# Fitting a minibinder to an acylphosphatase

How do you get hold of a tryptophan on a surface full of charges? That was the problem posed by this site on an acylphosphatase from the Terrabacteria group. A helix presented large aromatic rings among arginines and a glutamate, next to a glycine-containing loop. A partner had to cover the greasy parts while leaving the polar groups with water or something equally good.

The target sequence: MAREGGEHVRLTAWVRGRVQGVGFRWWTRARALELGLVGWARNTDDGRVEVVAEGEREACVKLLELLRGCDTPGRVVGVVERWSEPRGSLGGFMER

The starting minibinder, 91 residues long: QLSPAERRARNARRVRRLLDRKGIPHTPEQVRAVLDIGDDISDPMLDFIANVFAGGELPPLPDGRPVSERTRAAHRAAFQERVDAARRRAQ

A model of the two together, with the target as the first chain:
Amino acid sequence: MAREGGEHVRLTAWVRGRVQGVGFRWWTRARALELGLVGWARNTDDGRVEVVAEGEREACVKLLELLRGCDTPGRVVGVVERWSEPRGSLGGFMER
Amino acid sequence: QLSPAERRARNARRVRRLLDRKGIPHTPEQVRAVLDIGDDISDPMLDFIANVFAGGELPPLPDGRPVSERTRAAHRAAFQERVDAARRRAQ
Repeated sequence: MAREGGEHVRLTAWVRGRVQGVGFRWWTRARALELGLVGWARNTDDGRVEVVAEGEREACVKLLELLRGCDTPGRVVGVVERWSEPRGSLGGFMER
Repeated sequence: QLSPAERRARNARRVRRLLDRKGIPHTPEQVRAVLDIGDDISDPMLDFIANVFAGGELPPLPDGRPVSERTRAAHRAAFQERVDAARRRAQ
């Protein structure tokens, strides 16, 4: 019996606040690994952190909730998210 | 004001002092891994990172929830990958 198509999605989140240099990318990666997600967390030149996560939709939703919550290092003042089709070919979760 | 290099040296001393006070053996690669996490790490976050790799007690999350064993394991794995990367760079 063929496996039904996916709950596999890509989440892209842009996190604003005091989020660079405070351990935010390391924290995000640890959460993503716990959730079974692949992708990356990257500091951008404008002071935000870009988070890209691929995996099960429910896991991506949980990561987004954590990014918006009060448990992060530093201080998050806003998160803008975008959902898209997974690209694949990612093997782990990286800090960039 | 401190230069980035001077700030990194100060932070390295902070990390080593904390680990020595906790009685945690450490390698230069482990210290470098902590420094690579960020250059403006708060003392509570630094203590949390040290407890992650030494297997010590983790404080509760800011909302009071305890850190799960799954989360502890994920933090440990993430830190170990930083140590391995630092080791590869040091040759």

Every structure and outcome you will hear about was predicted by computer, and none was tested at the bench. Each mutant was built on the working design, the best so far, and compared with it. Mutations always refer to the binder, and I will flag the target's residues as we go.

## I37→S/D40→P

The first mutant, I37→S/D40→P, ranked lower. I37, in helix 2, had rested against target W26, while the backbone of loop residue D40 had hydrogen-bonded to that of target G21. The mutant had no reliable docked position. Serine offers little nonpolar surface and proline lacks a backbone NH, so either could have been responsible.

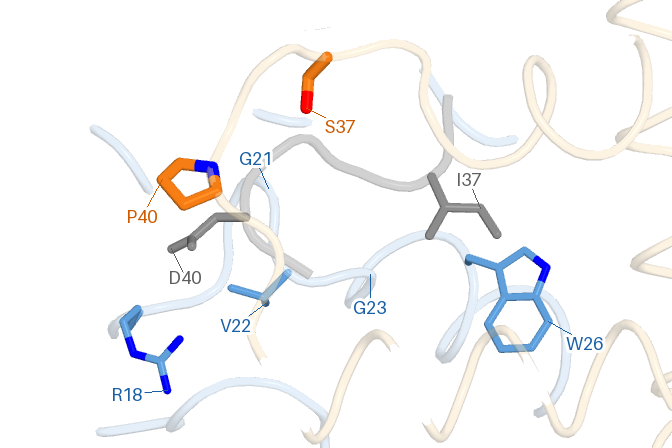
I37→S/D40→P overlaid on the earlier pose, with old side chains gray, new ones orange and target R18, G21, V22, G23 and W26 blue. The close-ups each come from a single predicted structure, whose polar contacts are dashed; only those that persist from model to model count as bonds in the text.

## D40→E/F79→H

D40→E/F79→H was predicted to bind worse, and its placement was uncertain. Glutamate kept the charge at the loop beside target G21 but lengthened the side chain. Histidine put a more polar ring in helix 4, where F79 had grazed target W26. We cannot separate their effects.

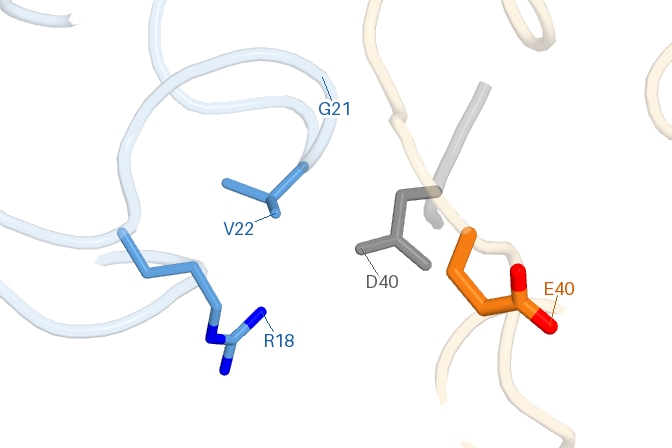
D40→E overlaid on the earlier pose, beside target R18, G21 and V22.

## P62→Y

On its own, P62→Y was inferior by the score. This loop proline had no lasting contact with the target, yet the mutant could not be docked with confidence. Perhaps the rigid proline ring helped shape its loop.

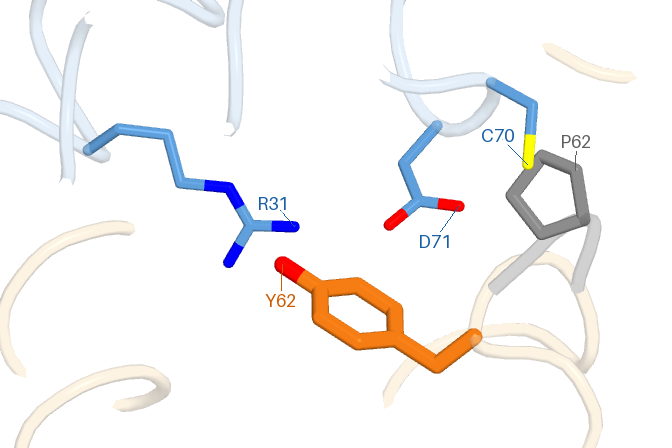
P62→Y overlaid on the earlier pose, with target R31, C70 and D71.

## F48→Y/A74→V

With F48→Y/A74→V, the ranking stayed about level. In helix 3, tyrosine lay against target W26 as phenylalanine had. In helix 4, valine took over alanine's contact with target L33. The added hydroxyl and methyl groups seemed to be accommodated without net benefit, and we kept the starting design.

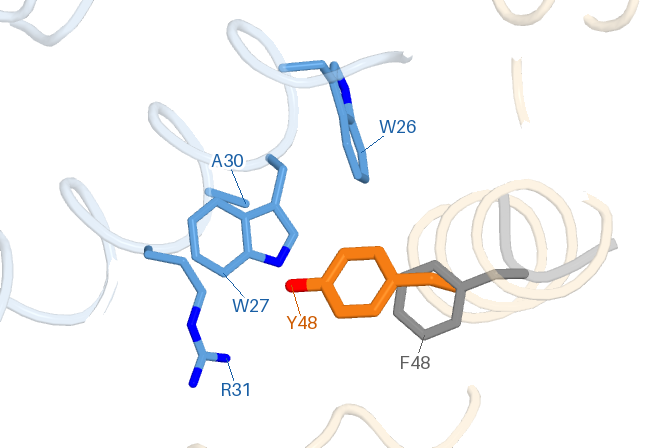
F48→Y beside target W26, W27, A30 and R31.

## I49→Y/E81→Q

I49→Y/E81→Q was expected to reduce affinity. I49, in helix 3, had leaned on target W26, and E81, in helix 4, had formed a salt bridge with target R29. No dependable pose emerged. Tyrosine may have crowded the tryptophan, or neutral glutamine may have been a poorer partner for the arginine.

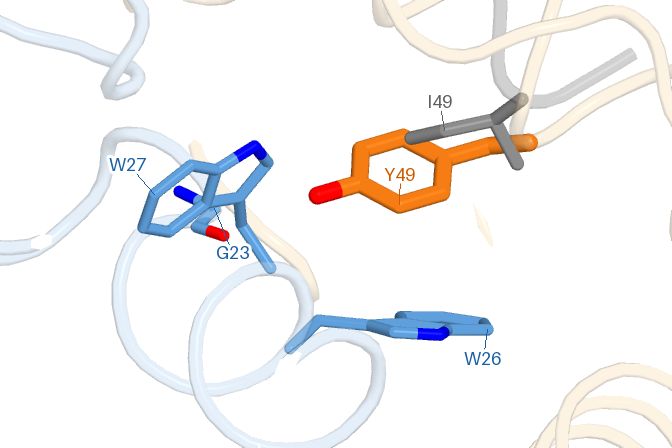
I49→Y with target G23, W26 and W27.

## D63→E

Next came D63→E, which ranked lower. The mutation added just one methylene to a loop residue with no consistent target contact, but the docking became unreliable. The contacts do not tell us why.

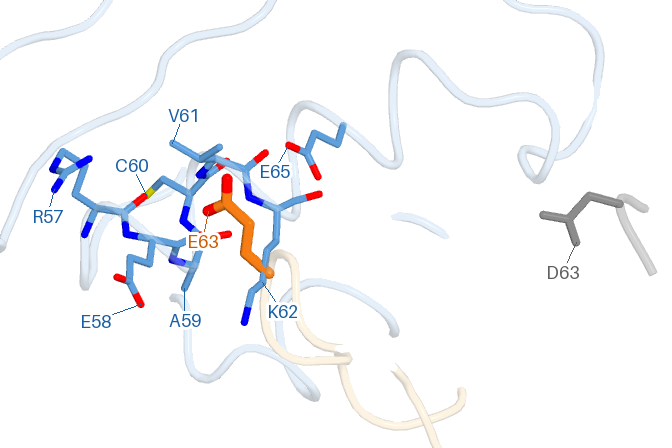
D63→E overlaid on the earlier pose, with target residues R57 through K62 and E65.

## I41→L/P60→I

I41→L/P60→I was predicted to bind better and became the working design. Both mutations lay in loops. Leucine kept isoleucine's contact with target V22, while position 60 made no regular contact before or after. Leucine's different branching may have suited the valine, or removing the proline may have let its loop settle differently.

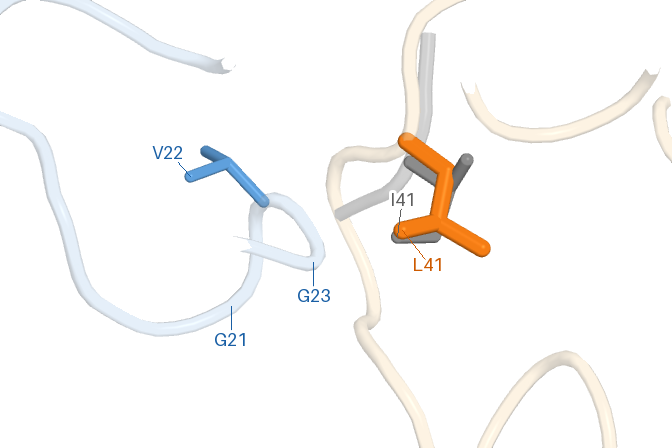
I41→L beside target G21, V22 and G23.

## R32→E/F48→A

R32→E/F48→A was expected to enhance affinity greatly, and both mutations were carried forward. In the working design, F48 had touched target W26 and A30; alanine retained only the W26 contact. Position 32, in helix 2, reversed its charge without engaging the target either way.

Notice that a large hydrophobic side chain was dispensable here. Removing the ring may have let the surfaces sit closer, which would fit the lack of gain with tyrosine. But the added negative charge might also have suited this arginine-rich site, and neither mutation was tried alone.

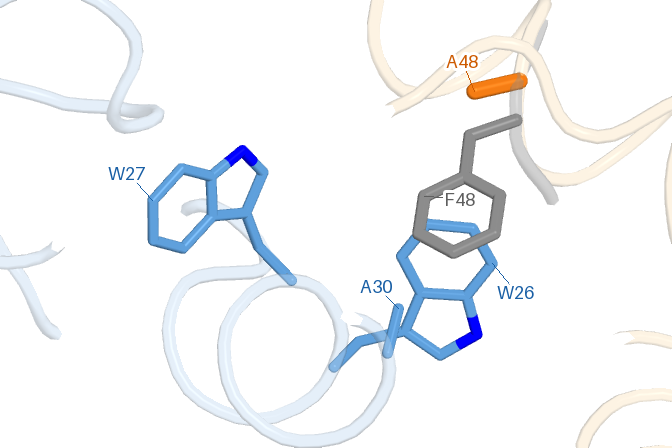
F48→A with target W26, W27 and A30.

## A74→V/R82→I

A74→V/R82→I ranked far lower, with no trustworthy pose. By now the backbone of A74 hydrogen-bonded to target R29, and R82, also in helix 4, formed a salt bridge with target E95. Isoleucine cannot make that bridge. Since valine had been tolerated at 74 earlier, suspicion fell on R82→I, although the surrounding design had changed in between.

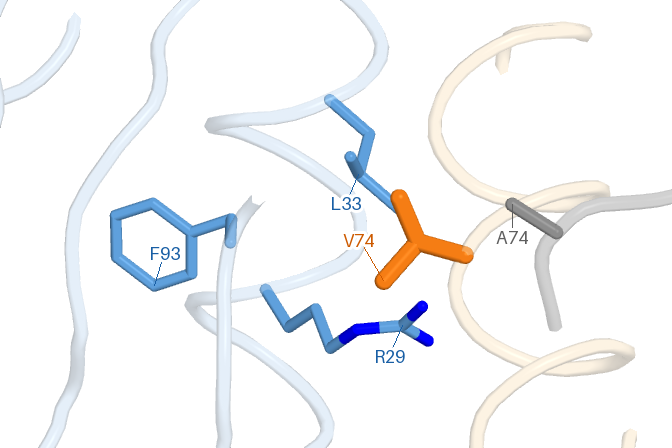
A74→V overlaid on the earlier pose, near target R29, L33 and F93.

## P62→K

P62→K was predicted to bind much more weakly. Like the proline, the lysine made no sustained target contact, but elsewhere binder H75 lost its packing against target R29. With tyrosine also having fared poorly here, we might infer that this proline supported the interface indirectly, through the shape of the loop.

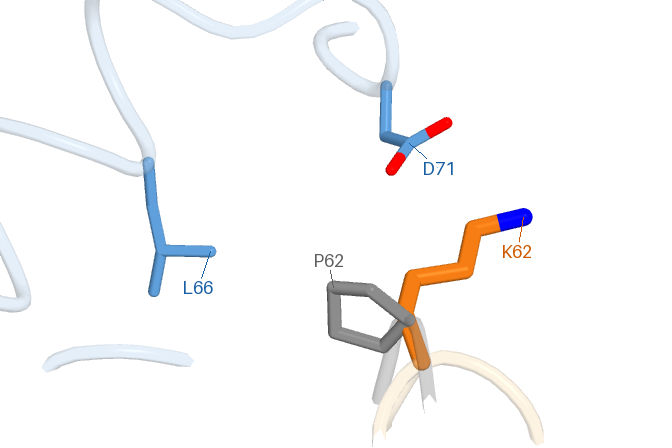
P62→K with target L66 and D71.

## D39→Y

The single mutation D39→Y was far inferior by the score, and its docking was left in doubt. Loop residue D39 had made a backbone-to-backbone hydrogen bond with target G21. Tyrosine has the same backbone atoms, so its bulk or the loss of charge probably disturbed the loop's approach.

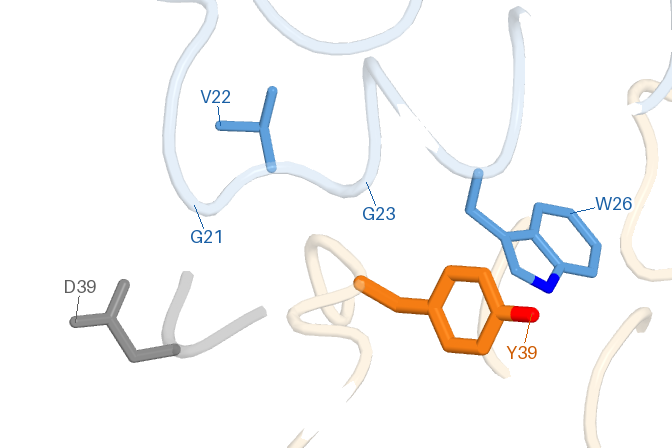
D39→Y overlaid on the earlier pose, beside target G21, V22, G23 and W26.

## G38→K/S68→R

For G38→K/S68→R, the prediction was much worse binding. G38 had only brushed target G21, while S68, in another loop, had hydrogen-bonded to target E34 through both backbone and side chain. No convincing pose remained. Arginine can pair with glutamate, but it may have been too long to replace serine, and lysine may have strained a turn that suited glycine.

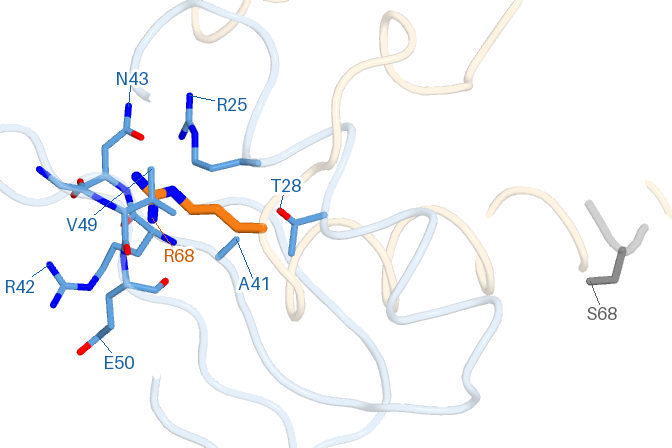
S68→R overlaid on the earlier pose, with target residues including R25, T28, R42, R48 and E50.

## I37→A

I37→A was expected to reduce affinity sharply. It trimmed the side chain that had covered part of target W26, and the binder could no longer be placed reliably. Here the effect belonged to one position. As with the earlier serine, a small residue apparently could not supply enough nonpolar surface.

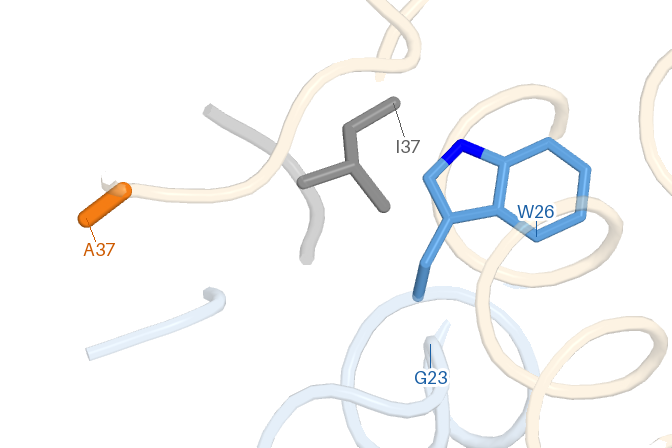
I37→A overlaid on the earlier pose, next to target G23 and W26.

## I37→V/I49→V

I37→V/I49→V ranked far lower and gave no secure pose. Both isoleucines had pressed against target W26, and each lost only a single carbon. The fit around the tryptophan thus looked exacting, though we cannot say which shortening mattered more.

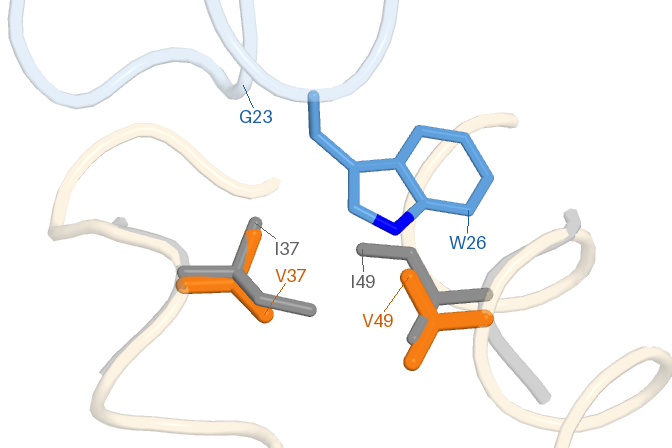
I37→V/I49→V overlaid on the earlier pose, with target G23 and W26.

## L46→I

L46→I was predicted to bind more tightly, so it joined the working design. Neither residue at this helix 3 position kept contact with the target. The contacts offer no explanation, but a different shape within the binder might have adjusted nearby M45 and I49, which faced target W26.

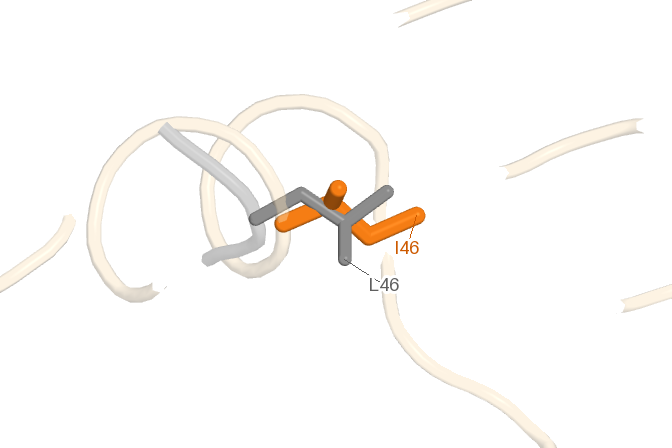
L46→I, with no target residue near enough to be drawn.

## L41→Q/A74→Q

L41→Q/A74→Q was predicted to bind far worse, with an uncertain placement. L41 had nestled against target V22, and the backbone of A74 had bonded to target R29. A polar amide is a poor match for valine, which could explain the result, but glutamine at 74 could also have obstructed the approach of helix 4.

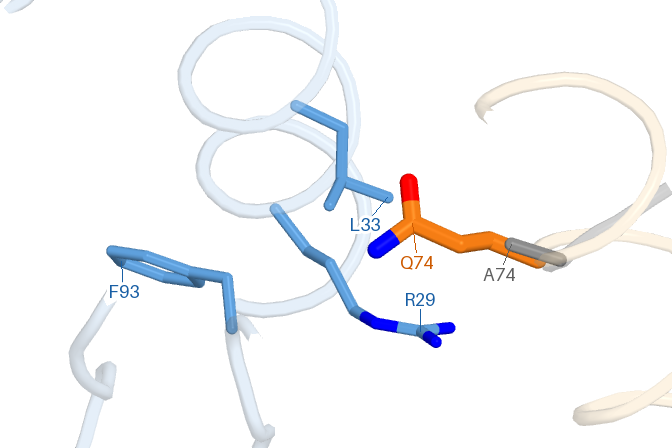
A74→Q overlaid on the earlier pose, near target R29, L33 and F93.

## G38→R/D40→N

G38→R/D40→N proved far inferior by the score and could not be positioned with confidence. G38 had skimmed target G21. D40, besides its backbone bond to G21, now touched target V22 and formed a salt bridge with target R18. Asparagine removed that negative charge and arginine added a positive one nearby, both plausibly unwelcome beside R18.

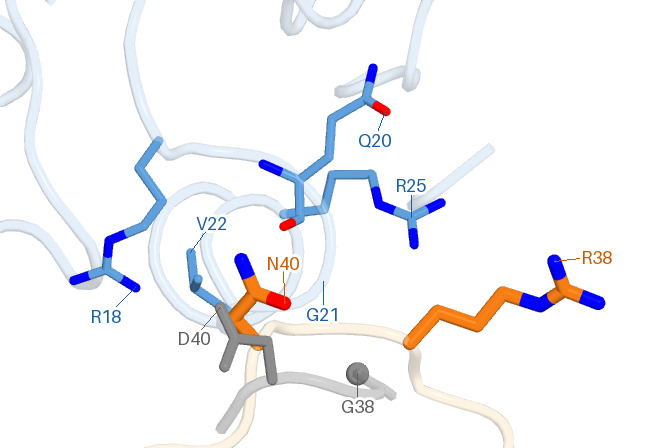
G38→R/D40→N overlaid on the earlier pose, with target R18, Q20, G21, V22 and R25.

## D40→S/V52→E

D40→S/V52→E was expected to reduce affinity substantially, and the binder shifted on the target. Serine kept none of the aspartate's contacts with target R18, G21 and V22. In helix 3, V52 had sat against target W26, which glutamate scarcely reached. Binder L61 also left target W27 and A30, and binder R65 moved away from the like-charged target R31. Losing either the loop anchor or the nonpolar contact could have set off the move.

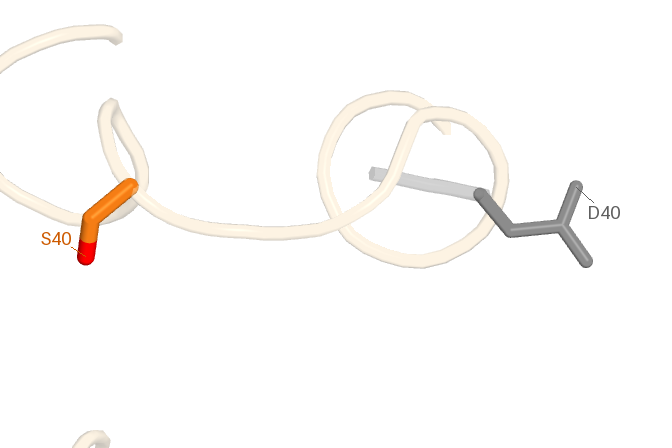
D40→S with the old binder overlaid on the new pose and no target residue near enough to be drawn.

## What this target wants

The best design carried R32→E, I41→L, L46→I, F48→A and P60→I. It ranked far higher than the start, and its interface was predicted with confidence.

Its sequence: QLSPAERRARNARRVRRLLDRKGIPHTPEQVEAVLDIGDDLSDPMIDAIANVFAGGELPILPDGRPVSERTRAAHRAAFQERVDAARRRAQ

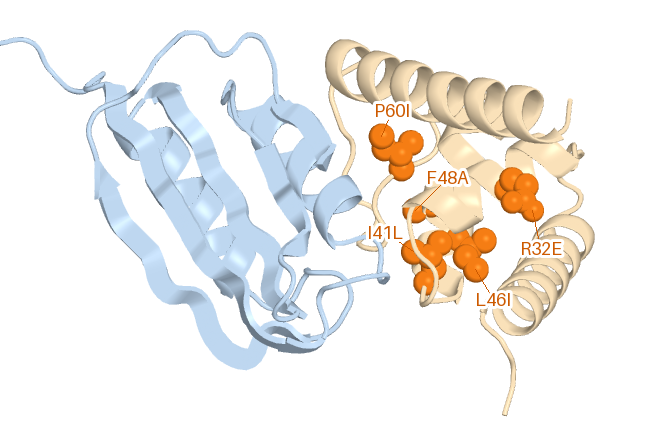
The final complex, with the target pale blue, the binder pale orange and the side chains changed from the start as orange spheres.

Above all, the predictions favored a fitted nonpolar surround for target W26, built from binder I37, M45, I49, V52 and F79, with H75 alongside. The evidence was clearest for a full isoleucine at 37, while alanine sufficed at 48. Nearby, binder L41 covered target V22, and binder L61 lay across target W27, A30 and R31.

Around that core, they favored well-placed polar partners. Binder G38, D39 and D40 followed the target's G21 loop, with D40 reaching target R18. Binder S68 and T71 hydrogen-bonded to target E34, and the backbone of binder A74 to target R29. Binder D63 paired with target R31, and binder R82 with target E95.

The predictions argued against shrinking I37, putting bulk at 39, or replacing P62 or D63. More tentatively, because those mutations came in pairs, they discouraged replacing G38, D40, I49, S68 or R82, and putting polar side chains at 41 or 52. They also favored attention to the supporting positions, since even a residue away from the target could change the predicted affinity.